User: The target is a bacterial secretion system C-terminal sorting domain-containing protein.

Target sequence: MADAKDNNVFNNFELYQNYPNPFNPTTTVRFFMKEEGNVKLEVYNMLGEKLLDLLDERMSEGNHEVLVDAGNLASGVYIYRLNVNNTFAIAKTMTLLK

Starting antibody Fv, numbered sequentially along each chain: VH: EVQLVQSGAEVKKPGESLRISCKGSGYTFTDYYISWVRQMPGKGLEWMGRIDPEDSVTNYSPSFQGHVTLSADKSISTAYLQWSSLKASDTAIYYCARIPDGPLQYFDSWGQGTLVTVSS VL: DIQMTQSPSSLSASVGDRVTITCRASQSIGIFLNWYQQKPGKAPKLLIYAASRLQSGVPSRFSGRLSGTDFTLTISSLQPEDFATYYCQQSYTSLFTFGQGTKVEIK

A model of the two together, with the target as the first chain:
């Protein structure tokens, strides 16, 4: 059951696809932390402008969920990005259909 | 005008140390990551790592972790790539390039490259 | 980690030809793929980011497209200045990787 320590830093954190997707106007973003770390979770438009700061705090290991309320955003495609310790980043897209 | 100007060509022997530089101008240096990219003679591009000049936090490719050191001096808008002990296989052209701090990451401006030749 | 496989490794083409270069990701990477052009003795130059967005100053004969894990760079009518090596690069994670390159040569 206990996995050996993974030497591949890519496996320490995961960002999951938001659900529901498409969404209106709320969706849930989930991510996994293999170890505690400093987390930023941000939402951007496709022009790269930051629209929401969802998290900017130290998070424990394990699974996390964040509710995204995009009620003030127009229909379209948006990017959400998980940044851990300013060293690991991963991004996905989500679709708002009002 | 955005510019990344790299230090000049180097000829070294195995076992010697080396530090090459990349000076940014025409933009706010701490608003962008600096990446280093290796190109061995006749080969493709290999990403080596990046540094955030604001806080000096680095991210290395697994292939280069422990072999090179990235650093920056934001007071003079300069990033560095350093070897403590060069190998003949380090013979290559080394580029610096900047990356916007944002969700879409790409190398939008490149230095002219620094040729490093390591031979006995 | 994420492998980017380009095809073909090289091609020969004439001015005016339509040229298509393919890059395949070893896993889903969404839109997070960039294309670069490198001429001999020069630094690479960004052409396309986010799979399909043209960088400022890049001619409209260049286009990018995505289907699943397959990405294509198309030059609709090859010009003399387009003979170069082309690289794809994933930015899905902050541990970037490049494809091995595709050399476009004059026929």

Advisor: Every structure and outcome here is a computed prediction, and none comes from an experiment.

User: The first step is VL F32→Y, in CDR-L1, where the phenylalanine rests against target I79, A91, K92 and T93. How does it affect binding?

Advisor: Unfavourably: predicted binding suffers greatly, and the variant has no reliable placement on the target. Tyrosine adds only a hydroxyl, so this largely nonpolar patch may lack room or a partner for it. The starting design remains the incumbent, the best so far.

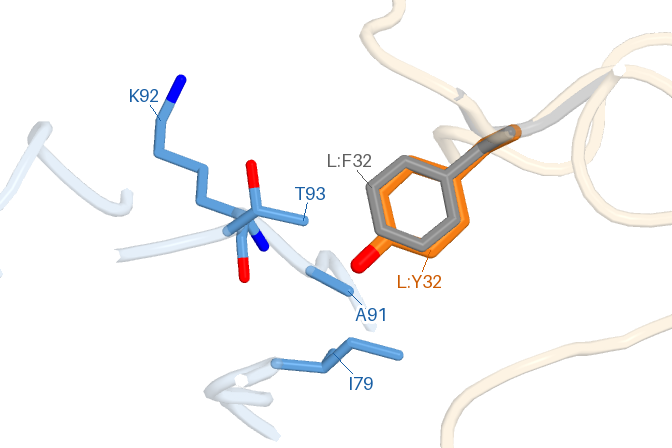
VL F32→Y laid onto the earlier design's pose, with the old side chain gray, the new one orange, and target I79, A91, K92 and T93 blue. The close-ups each come from a single predicted structure, whose polar contacts are dashed; the discussion ignores those that don't recur across predictions.

User: VH P103, in CDR-H3, nestles against target Y44, G48 and I79. Is VH P103→Y a tighter or a looser binder than the incumbent?

Advisor: Much looser, by prediction, and no dependable complex emerges. A large aromatic side chain probably cannot fit where the compact proline sits. The change is dropped.

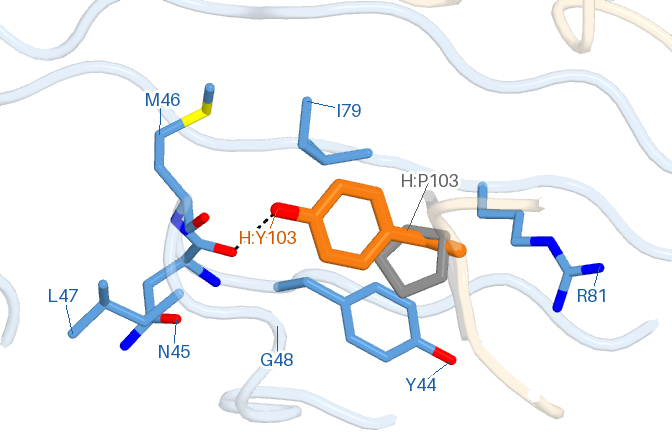
VH P103→Y among target residues including Y44, G48 and I79.

User: VH R50, in CDR-H2, only grazes target T87. Does VH R50→L bind more or less avidly?

Advisor: About equally avidly, in the model. Leucine makes no lasting contact, and VH V57 loses its contact with target N86. The arginine seems to contribute little in this design, but replacing it gains nothing, so it stays.

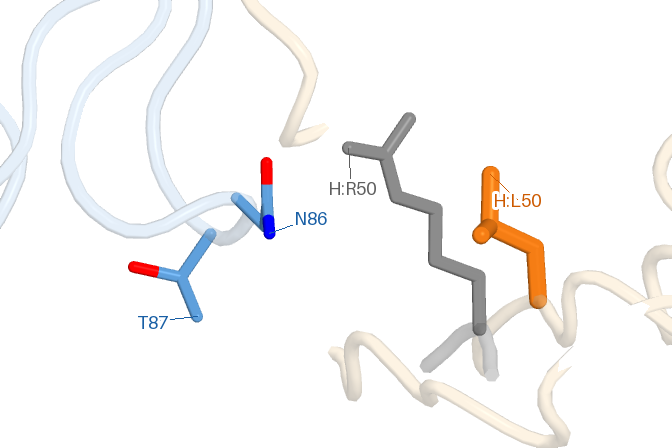
VH R50→L near target N86 and T87.

User: VH L104, in CDR-H3, leans on target I79. What follows from VH L104→F?

Advisor: Improvement, as predicted. Phenylalanine keeps I79 and also reaches target M46, so its broader ring plausibly covers more of this hydrophobic surface. Elsewhere, VH Y33, D52 and D55 gain hydrogen bonds to target N86, which may reflect a slightly different seating of the antibody. This variant becomes the incumbent.

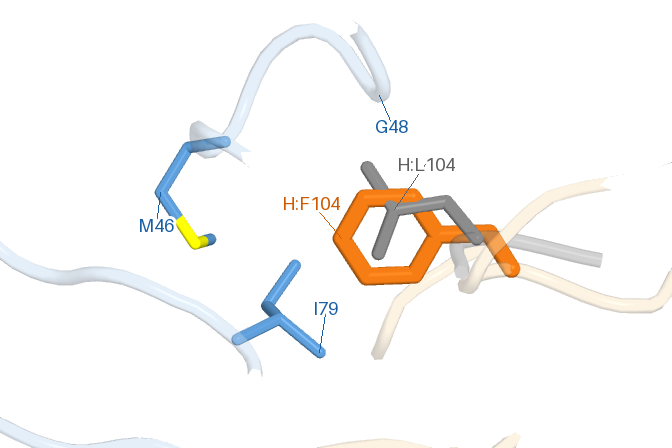
VH L104→F with target M46, G48 and I79.

User: With that ring against target M46 and I79, is VH F104→M likely to gain or lose affinity?

Advisor: It is predicted to lose affinity. Methionine touches the same residues, but VH N59 no longer packs against target T87, and VL R53 loses a hydrogen bond to the backbone of target M46. A rigid ring may steady the interface better than a flexible chain. Phenylalanine stays.

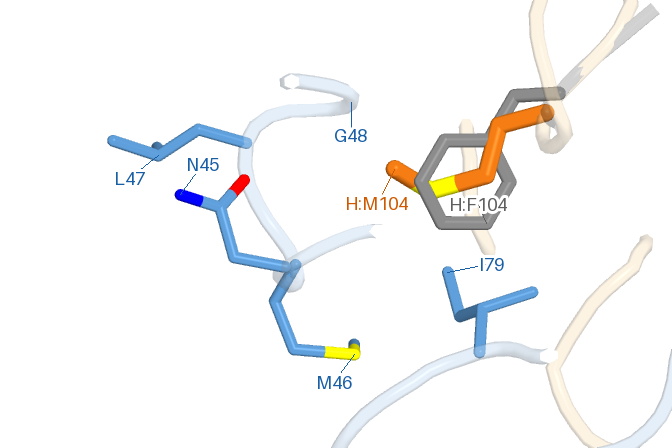
VH F104→M beside target residues including M46 and I79.

User: VL I31, in CDR-L1, contacts target M46 and T93. What is the effect of VL I31→Q?

Advisor: Strongly unfavourable for computed binding, with no trustworthy arrangement of the complex. The likely cost is putting a polar amide against a methionine that suits a hydrophobic neighbour. Isoleucine is retained.

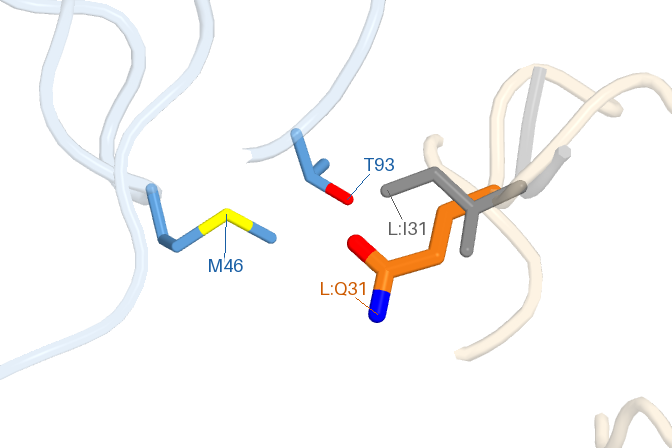
VL I31→Q with target M46 and T93.

User: In the incumbent, VL F32 lies against target I79, A91 and K92. Is VL F32→L tighter or looser?

Advisor: Far looser, the prediction says, and how it would sit on the target is unresolved. Leucine is hydrophobic too, so the site appears to need the size and flat shape of the ring as well. The incumbent stands.

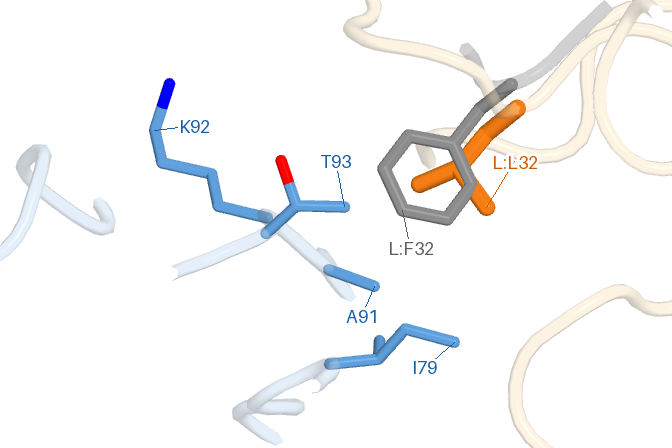
VL F32→L with target I79, A91, K92 and T93.

User: VH G102, in CDR-H3, hydrogen-bonds through its backbone to target R81. Does VH G102→K bind more or less avidly?

Advisor: Less avidly, in the model. Lysine merely brushes target G48 and R81, and the backbone bond is gone. VL T93 gains contact with target F88, but VH N59, VL F32 and VL R53 lose their respective contacts with target T87, I79 and M46. A positive charge beside arginine, or the loss of glycine's flexibility, may unsettle the loop. Glycine stays.

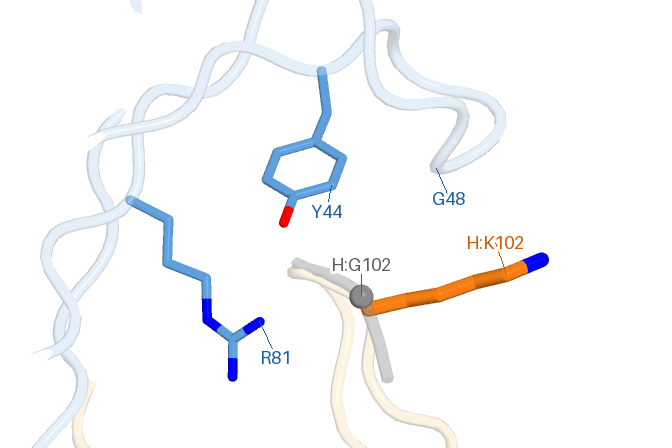
VH G102→K near target Y44, G48 and R81.

User: Back at VH P103, which touches target Y44, G48 and I79, what is the short verdict on VH P103→F?

Advisor: Decline, and a steep one in the prediction, with no credible binding geometry. Phenylalanine fares like tyrosine, which points to bulk rather than the hydroxyl as the difficulty. It is not adopted.

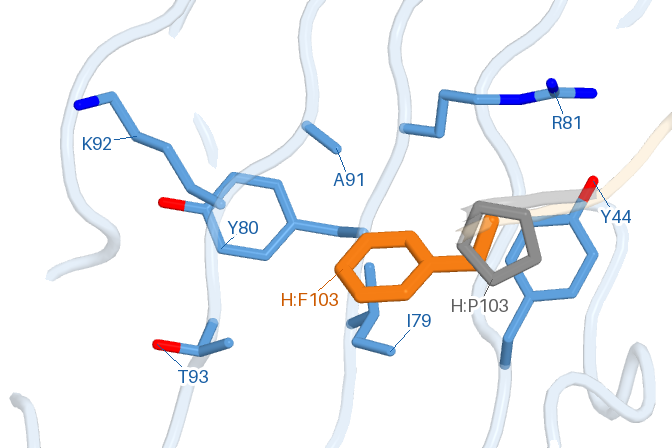
VH P103→F laid onto the earlier design's pose, among target residues including Y44, I79 and R81.

User: Is VH P103→I, against those same target residues, likely to gain or lose affinity?

Advisor: It is expected to lose a great deal, and again no placement can be trusted. Isoleucine is smaller than the aromatics, but it branches close to the backbone and may still crowd this spot. Proline remains.

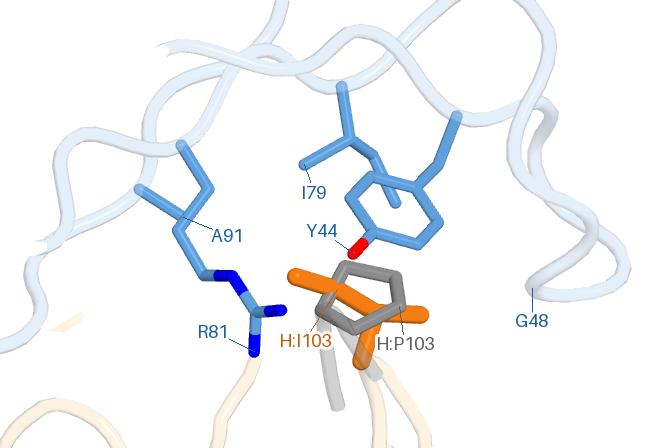
VH P103→I with target Y44, G48, I79, R81 and A91.

User: VH N59, in CDR-H2, touches target T87 and hydrogen-bonds to its backbone. How does VH N59→Y affect binding?

Advisor: Very favourably: predicted binding improves greatly. Tyrosine gives up the hydrogen bond but lies against both T87 and target F88. VH R50 now bonds to the backbone of target N86 and T87, and VL Y92 gains a backbone-to-backbone bond with target A91. The ring's wider packing probably helps, with the arginine taking over the polar role. This is the new incumbent, carrying VH F104 and Y59.

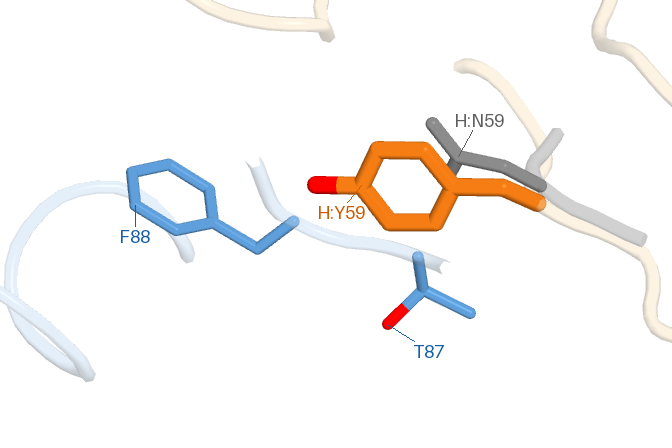
VH N59→Y with target T87 and F88.

User: Here VL F32 contacts target I79, A91, K92 and T93. On this background, is VL F32→L tighter or looser?

Advisor: Much looser, as modelled. Leucine reaches only A91, and VH D55 loses its hydrogen bond to target N86. The smaller side chain apparently cannot span the patch that the ring covers. Phenylalanine is kept.

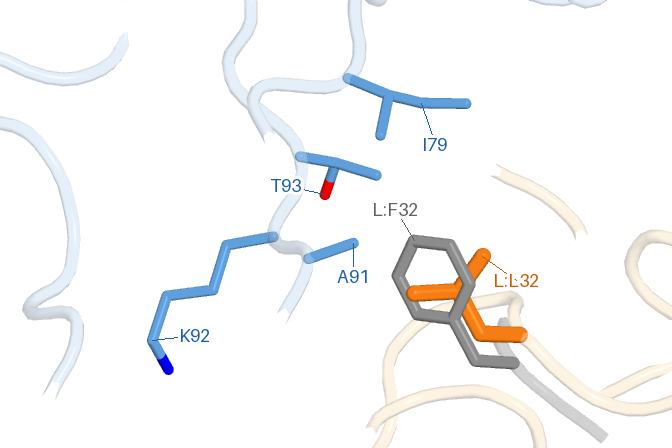
VL F32→L against target I79, A91, K92 and T93.

User: VL L95, in CDR-L3, touches target F10. Does VL L95→W bind more or less avidly?

Advisor: Less avidly, by prediction. Tryptophan still meets F10, but VH Y59 loses contact with target F88. The larger ring adds no new partner and may disturb the packing nearby. Leucine stays.

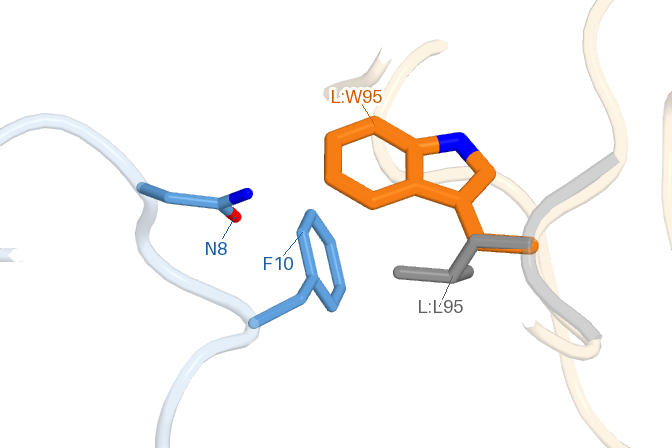
VL L95→W near target N8 and F10.

User: VL Y92, in CDR-L3, rests on target I90, hydrogen-bonds to target K92 and pairs backbone to backbone with target A91. What comes of VL Y92→Q?

Advisor: Improvement, according to the prediction. Glutamine keeps the backbone pairing and adds a side-chain hydrogen bond to the backbone of A91. Its position loses the I90 and K92 contacts, and VL L95 lets go of target F10. An amide is well suited to an exposed strand edge, which may outweigh those losses. The change joins the incumbent.

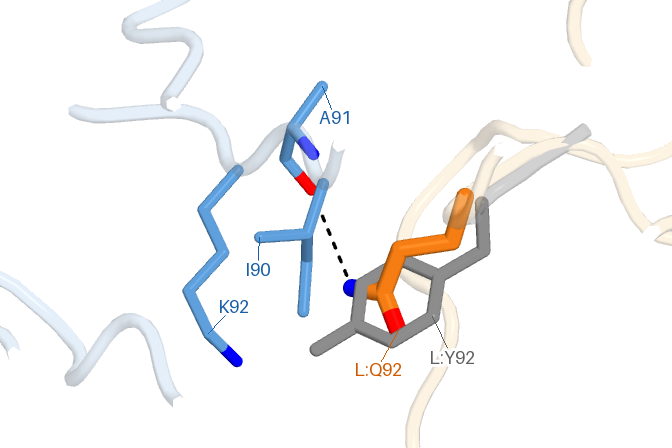
VL Y92→Q with target I90, A91 and K92.

User: With VL Q92 in place, VL F32 still covers target I79, A91, K92 and T93. Is VL F32→Y likely to gain or lose affinity now?

Advisor: It is predicted to lose heavily, once more without a reliable bound structure. The hydroxyl seems no easier to accommodate after the changes elsewhere. The incumbent holds.

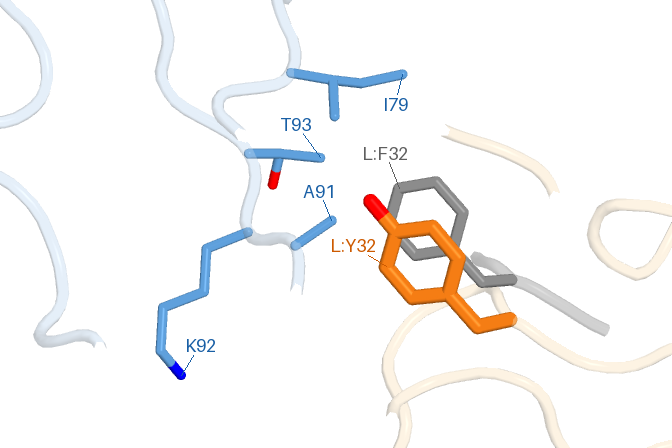
VL F32→Y beside target I79, A91, K92 and T93.

User: And what is the effect of VL F32→L on that same patch in this incumbent?

Advisor: Very unfavourable: computed binding falls sharply. Leucine again touches only A91, and although VL L95 regains target F10, that does not compensate. The likely problem is still lost coverage, and the change is discarded.

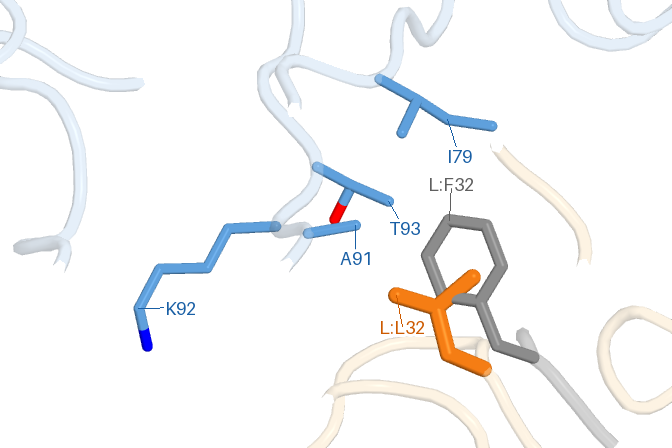
VL F32→L near target I79, A91, K92 and T93.

User: VH Y33, in CDR-H1, hydrogen-bonds to target N86. Is VH Y33→Q tighter or looser?

Advisor: Looser, in the prediction. Glutamine holds no stable contact with the target, though VH Y59 picks up target V9 and VL L95 picks up target F10. Glutamine can form hydrogen bonds, but here it probably lacks the reach and rigidity of tyrosine. Tyrosine remains.

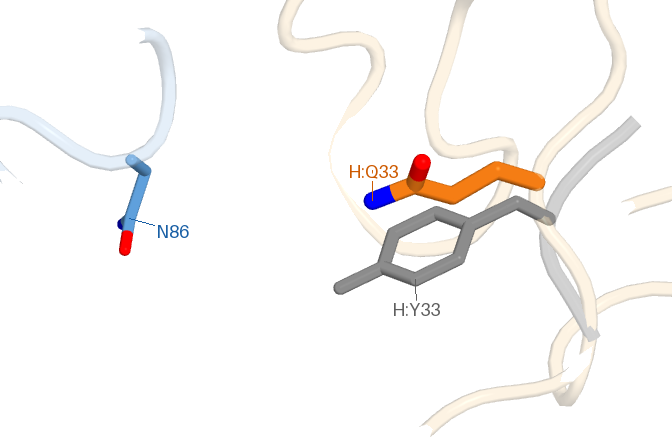
VH Y33→Q near target N86.

User: VH P103 still sits against target Y44, G48 and I79. Does VH P103→A bind more or less avidly?

Advisor: About equally avidly, as computed. Alanine keeps Y44 and I79 and loses only G48. Set beside tyrosine, phenylalanine and isoleucine, this suggests that small size matters more here than proline's constrained backbone. With no gain, the incumbent keeps proline.

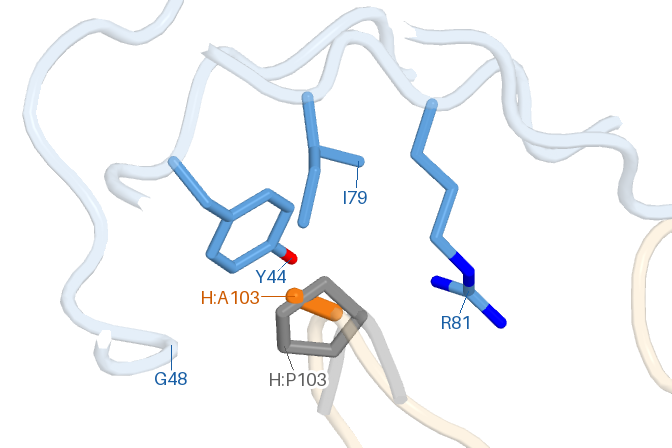
VH P103→A with target Y44, G48, I79 and R81.

User: Which design is best overall?

Advisor: The one carrying VH L104→F, VH N59→Y and VL Y92→Q. It is predicted to bind far better than the starting design, and its interface is modelled with confidence.

Its sequences are: VH: EVQLVQSGAEVKKPGESLRISCKGSGYTFTDYYISWVRQMPGKGLEWMGRIDPEDSVTYYSPSFQGHVTLSADKSISTAYLQWSSLKASDTAIYYCARIPDGPFQYFDSWGQGTLVTVSS VL: DIQMTQSPSSLSASVGDRVTITCRASQSIGIFLNWYQQKPGKAPKLLIYAASRLQSGVPSRFSGRLSGTDFTLTISSLQPEDFATYYCQQSQTSLFTFGQGTKVEIK

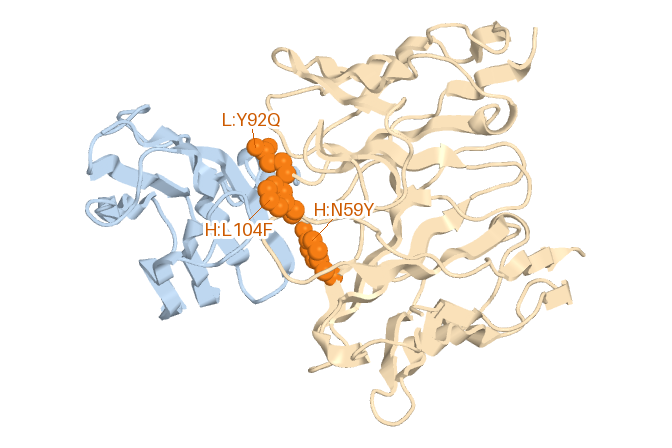
The whole final complex, with the target pale blue, the binder pale orange, and side chains that differ from the start as orange spheres.

User: What does this target want from a binder?

Advisor: The predictions favour closely fitted nonpolar side chains over target Y44, M46, I79 and A91. That means phenylalanine at VL 32, where both tyrosine and leucine cost heavily, and phenylalanine over leucine or methionine at VH 104. VL I31 supplies a hydrophobic partner for target M46, whose backbone bonds to VL R53. VH 103 should be small, either proline or alanine.

Along target N86 to A91, they favour hydrogen bonds, many to the backbone, supported by aromatic packing. VH Y33 and D52 engage the side chain of target N86, and VH R50 engages the backbone of target N86 and T87. VL S94 bonds to the backbone of target T87 and A89, though no step tests it, and glutamine at VL 92 to that of target A91. Tyrosine at VH 59, covering target T87 and F88, brings the largest predicted gain.

They disfavour large or branched side chains at VH 103, lysine in place of VH G102 beside target R81, tryptophan at VL 95, and glutamine at VL 31 or VH 33.